The target is a DUF262 domain-containing protein from a Spirochaetota bacterium.

Target sequence: MSQNKQLNRIKWKYVQKVNIPTNVKNFLWDEDTVAPLEKLILRVLQYGNFDQIKYIYSTYPEETTDIINRYSDIRRGVKFWIVYWNKLHGHKYH

Starting nanobody, numbered sequentially along the chain: DVQLVESGGGVVQPGGSLRLSCVASGYTSGIKVTGWYRQAPGKEREKVAHIPDLNNTLYADSAKGRFTISRDESKNTVYLQMNSLRPEDTAAYYCRAIDTSRLETYWGQGTLVTVSS

Predicted complex (target, then binder):
Amino acid sequence: MSQNKQLNRIKWKYVQKVNIPTNVKNFLWDEDTVAPLEKLILRVLQYGNFDQIKYIYSTYPEETTDIINRYSDIRRGVKFWIVYWNKLHGHKYH
Amino acid sequence: DVQLVESGGGVVQPGGSLRLSCVASGYTSGIKVTGWYRQAPGKEREKVAHIPDLNNTLYADSAKGRFTISRDESKNTVYLQMNSLRPEDTAAYYCRAIDTSRLETYWGQGTLVTVSS
Repeated sequence: MSQNKQLNRIKWKYVQKVNIPTNVKNFLWDEDTVAPLEKLILRVLQYGNFDQIKYIYSTYPEETTDIINRYSDIRRGVKFWIVYWNKLHGHKYH
Repeated sequence: DVQLVESGGGVVQPGGSLRLSCVASGYTSGIKVTGWYRQAPGKEREKVAHIPDLNNTLYADSAKGRFTISRDESKNTVYLQMNSLRPEDTAAYYCRAIDTSRLETYWGQGTLVTVSS
């Protein structure tokens, strides 16, 4: 059971492939035009500057929030900003 | 100020179809309608379909194969085509827009979909 060789694949939740936005394409050097959504978000959170991280959060806010809660190695400043932005948008009505 | 107006909800029998529309009006510069959410009584609001740009569409597992999200850029309108409707699809449906520069989220007032025999 536990010897299954999935070790070279990360168990991602958001496996749907999405077109890679031009402004973050350089973080997906090992992909052509599309990438799994979880990989895209992870690469932007790892390597992106503030504007690129803001962009990925605004485009995929629920997925980005879920990812920062599941991965312990997200840069602390990035996690802080995502949590902060969630508070700003957390008052939803109707 | 931005307003999102949903339309197209109603009462339909199981197996039926509805087409929801969401039009953004008011000061819409920099505002992009990006998705549809739904909320049944006593439940949390859940994402149903998401169209972050013209080349990407994402669906909840419960919607795949039955629902199609699309956008008409010329009308600043996003649609949700719902086919093969089931009683568990009964909910208030809300569209969402975001201002990517200010990180502000906008919600419509909702349109009610009732699927009952």

All structures and binding outcomes here come from computational prediction, and none has been measured.

The first variant is p.Thr105Phe, in the binder's CDR3, where the threonine only grazes the target's His89. The predicted effect on binding is favorable, so this becomes the best design so far. The new ring lies against target Tyr57, Pro61 and His89, and binder Asn56 picks up a hydrogen bond to target Tyr60. The added contact may help, but this comparison can't separate gaining a ring from losing the threonine.

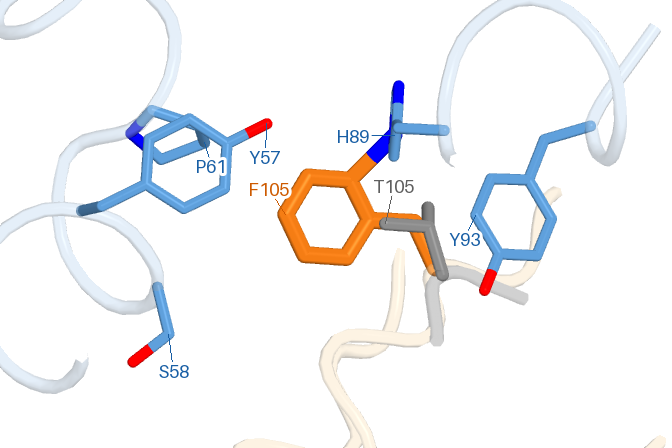
p.Thr105Phe, with the old side chain in gray, the new one in orange, and target residues including Tyr57, Pro61 and His89 in blue. Only one of the repeated predictions is pictured each time, with dashes for its possible hydrogen bonds; only those that persist from model to model count as bonds in the text.

In CDR2, p.Leu58Val shortens a leucine that rests against the target's Gln16, Val18 and Tyr60. The prediction comes out as a neutral change, and leucine stays. Valine makes only glancing contact with target Gln16, Tyr60 and Glu63. Binder Asn56 trades its hydrogen bond with target Tyr60 for bonds to Asn19, which may offset the looser fit.

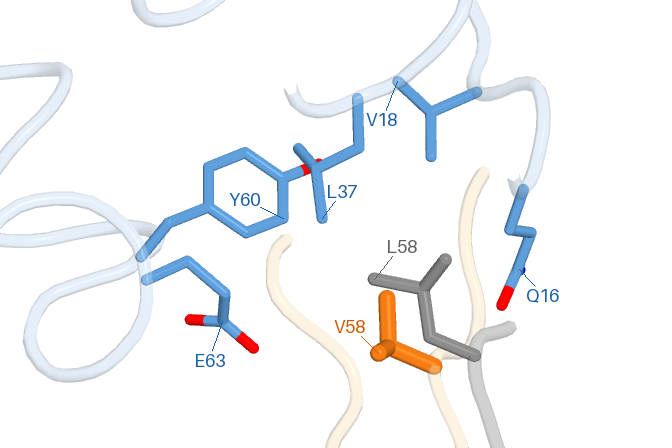
p.Leu58Val, with target Gln16, Val18, Leu37, Tyr60 and Glu63.

With p.Leu58Met, the same leucine, still touching target Gln16, Val18 and Tyr60, gives way to a longer, more flexible side chain. Modelled affinity holds steady, and the swap isn't kept. Methionine retains target Gln16 and Tyr60 and reaches Leu37 in place of Val18. It looks like one greasy contact standing in for another.

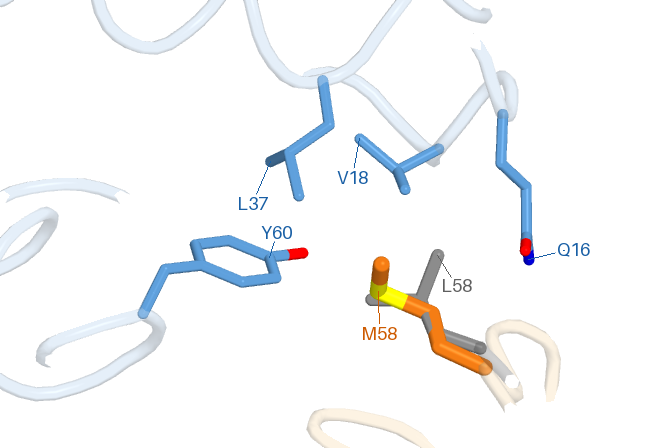
p.Leu58Met, with target Gln16, Val18, Leu37 and Tyr60.

Back in CDR3, p.Phe105Tyr adds a hydroxyl to the ring that sits against target Tyr57, Pro61 and His89. The predicted change in binding is essentially none, so phenylalanine remains. Tyrosine keeps target Pro61 and His89 and hydrogen-bonds to the backbone of Ser58, but loses Tyr57. A new hydrogen bond often buys little, since both partners give up water to make it.

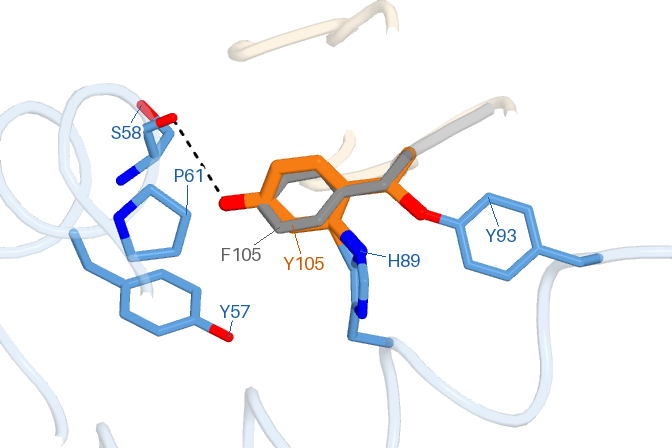
p.Phe105Tyr, with target Tyr57, Ser58, Pro61 and His89.

The swap p.Tyr59Arg puts a positive charge in CDR2, in place of a tyrosine that just brushes target Gln16. The way I read the prediction, it's a loss for binding, and it is dropped. Arginine finds no lasting partner on the target, and its binder neighbor Leu58 shifts from target Val18 to Leu37. Losing so faint a contact hardly explains the result, so the tyrosine may be supporting the binder's own structure.

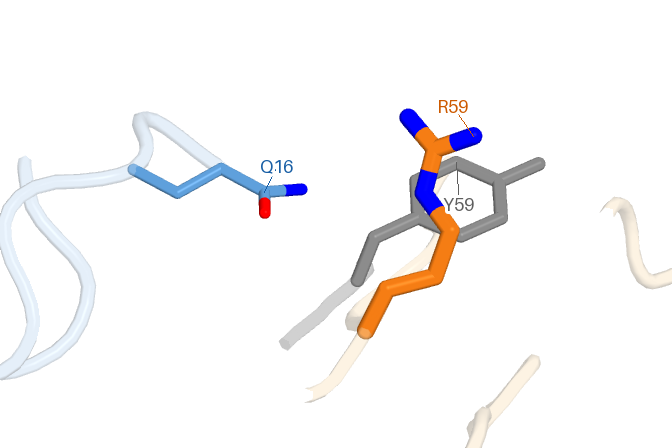
p.Tyr59Arg, with target Gln16.

Next, p.Phe105Gly removes the binder's side chain altogether, and with it the ring's contacts with target Tyr57, Pro61 and His89. Introducing it leaves predicted affinity about the same, and the best design so far stands. Glycine makes a backbone-to-backbone hydrogen bond with target His89, and binder Arg96 also bonds to that residue's backbone. These bonds may compensate for the ring, or the earlier gain may have come partly from removing threonine.

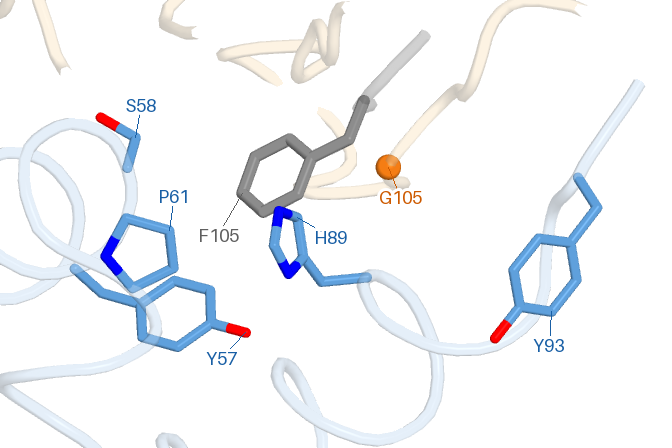
p.Phe105Gly, with target Tyr57, Pro61 and His89.

The variant p.Tyr59Gln puts an uncharged polar residue in place of the binder tyrosine that skims target Gln16. The computed effect is unfavorable, so tyrosine stays. Glutamine touches target Gln16 just as lightly, so direct contact doesn't account for the difference. With both arginine and glutamine faring worse, I suspect the aromatic ring helps hold CDR2 in shape.

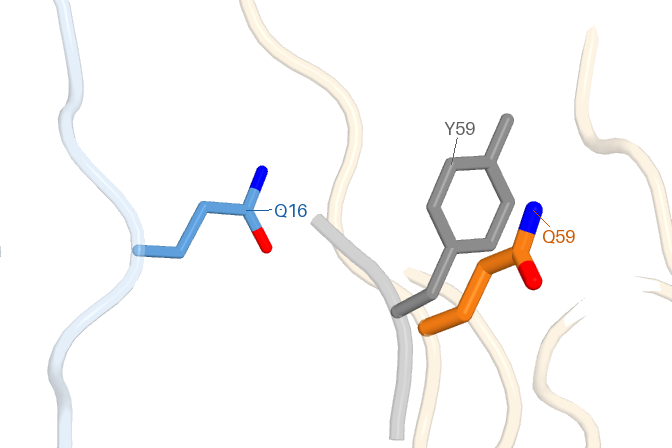
p.Tyr59Gln, with target Gln16.

Earlier in CDR2, p.Pro52Ala replaces a proline that leans on target Tyr60. In sum, the prediction is a large improvement, and this is now the best design so far. Alanine still meets target Tyr60, and the main changes are next door. Binder Asp53 gains a hydrogen bond to target Tyr55, while binder Leu54 settles against target Asn19 and bonds to it through its own backbone. Proline restricts the backbone, so a small, less constrained residue probably lets the loop fit the target more closely.

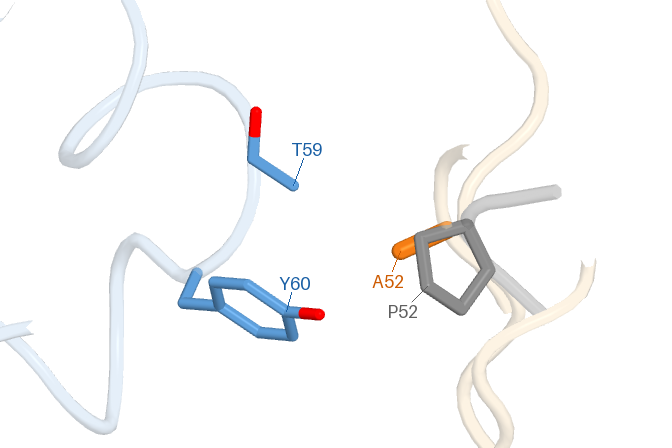
p.Pro52Ala, with target Thr59 and Tyr60.

On that background comes p.Asn56His. This CDR2 asparagine touches target Val18 and Asn19, and hydrogen-bonds to Tyr60 and to both the backbone and side chain of Asn19. Predicted affinity falls sharply, and the swap is discarded. Histidine still touches Val18 and Asn19 but makes none of those bonds, and binder Leu54 loses its backbone bond to Asn19 too. The bulkier ring likely can't place a donor and acceptor where the compact amide does.

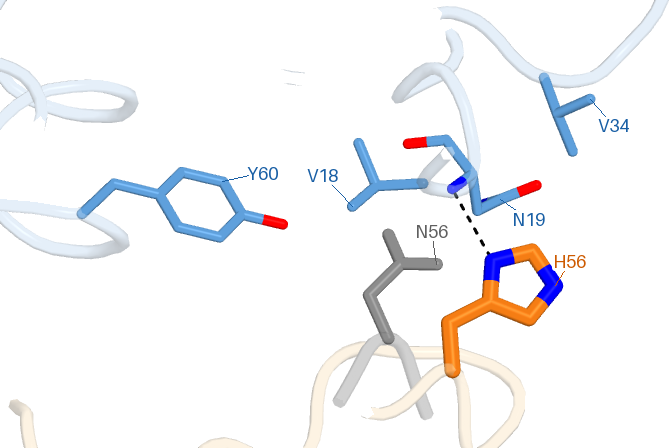
p.Asn56His, with target Val18, Asn19 and Tyr60.

With p.Leu58Asn, a polar side chain of similar size replaces the binder leucine, which now lies against target Leu37, Tyr60 and Glu63. Computed binding shows a large decrease, so leucine is retained. Asparagine hydrogen-bonds to target Glu63 but gives up the nonpolar contacts. Valine and methionine were tolerated, albeit before alanine arrived at position 52, so greasiness seems to matter more here than exact shape.

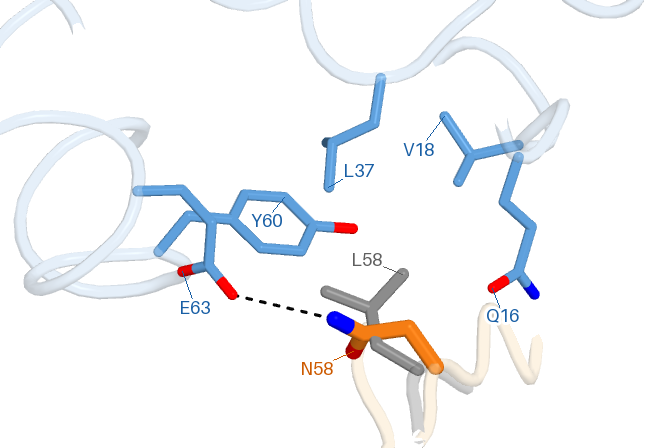
p.Leu58Asn, with target Leu37, Tyr60 and Glu63 among the residues drawn.

In CDR3, p.Leu103Ser shrinks a leucine nestled among target Lys54, Tyr57, Ser58, Trp85 and His89, with its own backbone hydrogen-bonded to His89. I read this prediction as a loss for binding, and the swap goes no further. Serine bonds to target Ser58 and still touches Trp85, but the other contacts disappear, including the backbone bond. It is probably too short to span the site and keep the loop seated against His89.

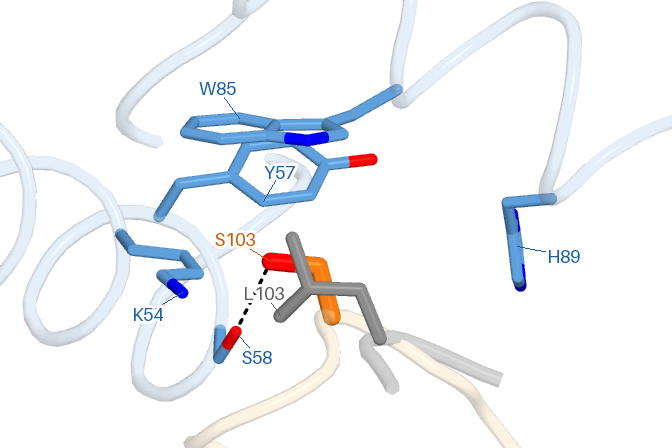
p.Leu103Ser, with target Lys54, Tyr57, Ser58, Trp85 and His89.

The swap p.Phe105Leu puts an aliphatic side chain in place of the binder's ring, which in the best design so far contacts target Pro61 and His91. It leaves modelled affinity effectively unchanged and isn't carried forward. Leucine rests against target His89 instead. Since tyrosine, glycine and leucine each roughly match phenylalanine, this position appears not to depend on any particular side-chain contact.

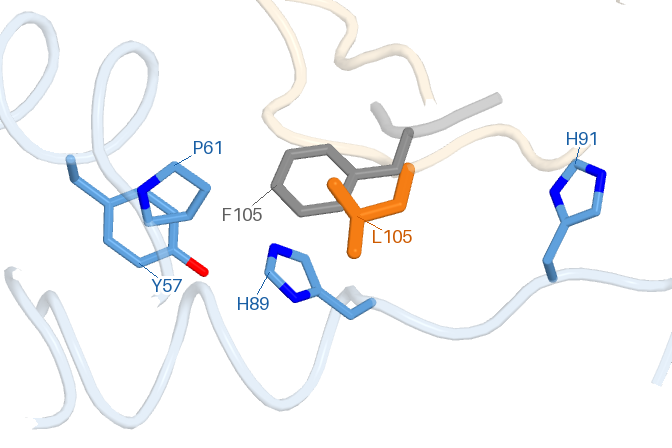
p.Phe105Leu, with target Tyr57, Pro61, His89 and His91.

Then p.Asp53Glu lengthens by one methylene the CDR2 aspartate that hydrogen-bonds to target Tyr55. The predicted effect is favorable, making this the best design so far. Glutamate bonds to the same tyrosine, so the contacts alone don't explain the gain. Perhaps the extra reach lets the carboxylate make that bond with less strain on the loop.

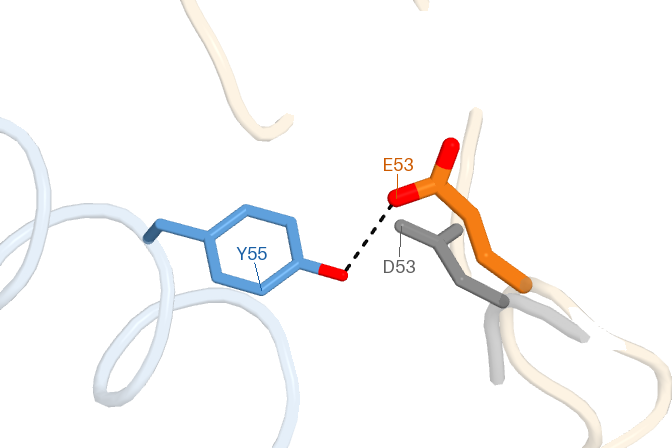
p.Asp53Glu, with target Tyr55.

Beside it, p.Leu54Gly strips away a binder leucine that touches target Asn19 with its side chain and bonds to it with its backbone. The modelled result is a setback, and leucine stays. Glycine is left with only a faint touch on Asn19, while binder Asn56 loses its contact with target Val18 and its bond to the Asn19 side chain. A floppier backbone with no side chain likely loosens this whole stretch of CDR2.

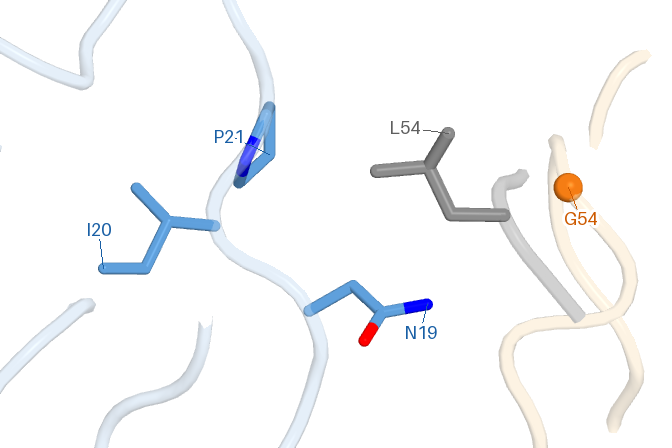
p.Leu54Gly, with target Asn19, Ile20 and Pro21.

The variant p.Leu103Asn puts an amide in place of the CDR3 leucine that contacts target Lys54, Tyr57, Ser58, Trp85 and His89. Predicted affinity holds steady, and the best design so far is unchanged. Asparagine loses target Ser58 and Trp85 but keeps Lys54, Tyr57 and His89, preserves the backbone bond to His89, and adds a side-chain bond to it. Set beside serine, this suggests that adequate size and a hold on His89 count for more than being nonpolar.

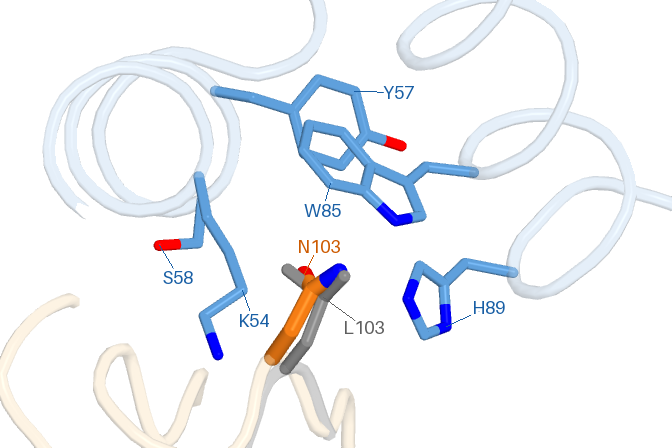
p.Leu103Asn, with target Lys54, Tyr57, Ser58, Trp85 and His89.

With p.Ala52Thr, a larger, branched side chain replaces the CDR2 alanine, which by now only brushes target Thr59. The prediction is a decrease in binding, so alanine is kept. Threonine presses against target Thr59 and Tyr60, and binder Leu54 reaches target Pro21, but binder Glu53 loses its hydrogen bond to target Tyr55. The bond from position 53 was also absent with proline, so the extra bulk probably nudges the loop out of its preferred position.

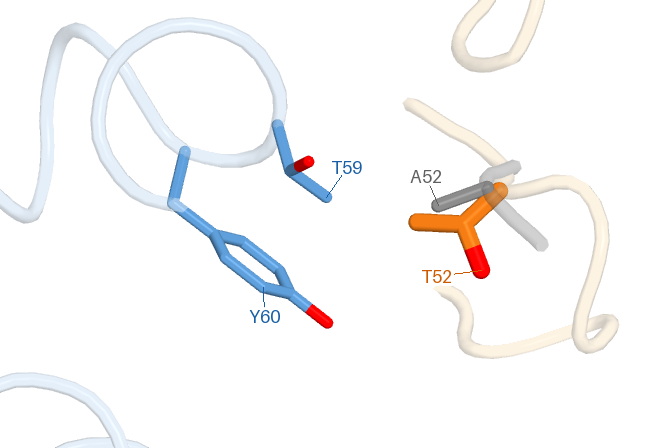
p.Ala52Thr, with target Thr59 and Tyr60.

The best design overall carries p.Thr105Phe, p.Pro52Ala and p.Asp53Glu. It is predicted to bind far better than the starting nanobody, and its interface is modelled with confidence.

Final sequence: DVQLVESGGGVVQPGGSLRLSCVASGYTSGIKVTGWYRQAPGKEREKVAHIAELNNTLYADSAKGRFTISRDESKNTVYLQMNSLRPEDTAAYYCRAIDTSRLEFYWGQGTLVTVSS

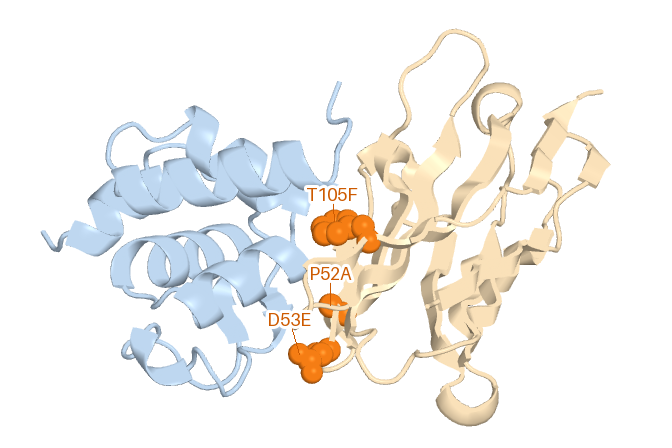
The whole final complex, with the target in pale blue, the binder in pale orange, and the side chains that differ from the start as orange spheres.

For this target, the predictions favor a CDR2 that fits closely against the target's Asn19, Tyr55 and Tyr60. On the binder, that means a small alanine at 52, glutamate at 53 to reach target Tyr55, and Leu54 and Asn56 to hold target Asn19. Binder position 58 does best with a nonpolar side chain, and position 59 with its tyrosine, despite how little that ring touches the target.

In CDR3, the predictions favor a leucine-sized residue at 103, polar or not, that keeps its backbone bond to target His89. Position 105 is permissive, with phenylalanine ahead of threonine and the other residues tried about level with phenylalanine. Binder Lys47 and Arg96 form salt bridges with target Glu62, Lys47 also pairs with Glu63, and binder Tyr37 hydrogen-bonds to Glu62. None of these was varied, so their importance is untested.

The binder choices the predictions disfavor are proline or threonine at 52, glycine at 54, histidine at 56, asparagine at 58, arginine or glutamine at 59, and serine at 103. The steepest predicted losses come from breaking the hydrogen bonds around binder Asn56 and from making position 58 polar.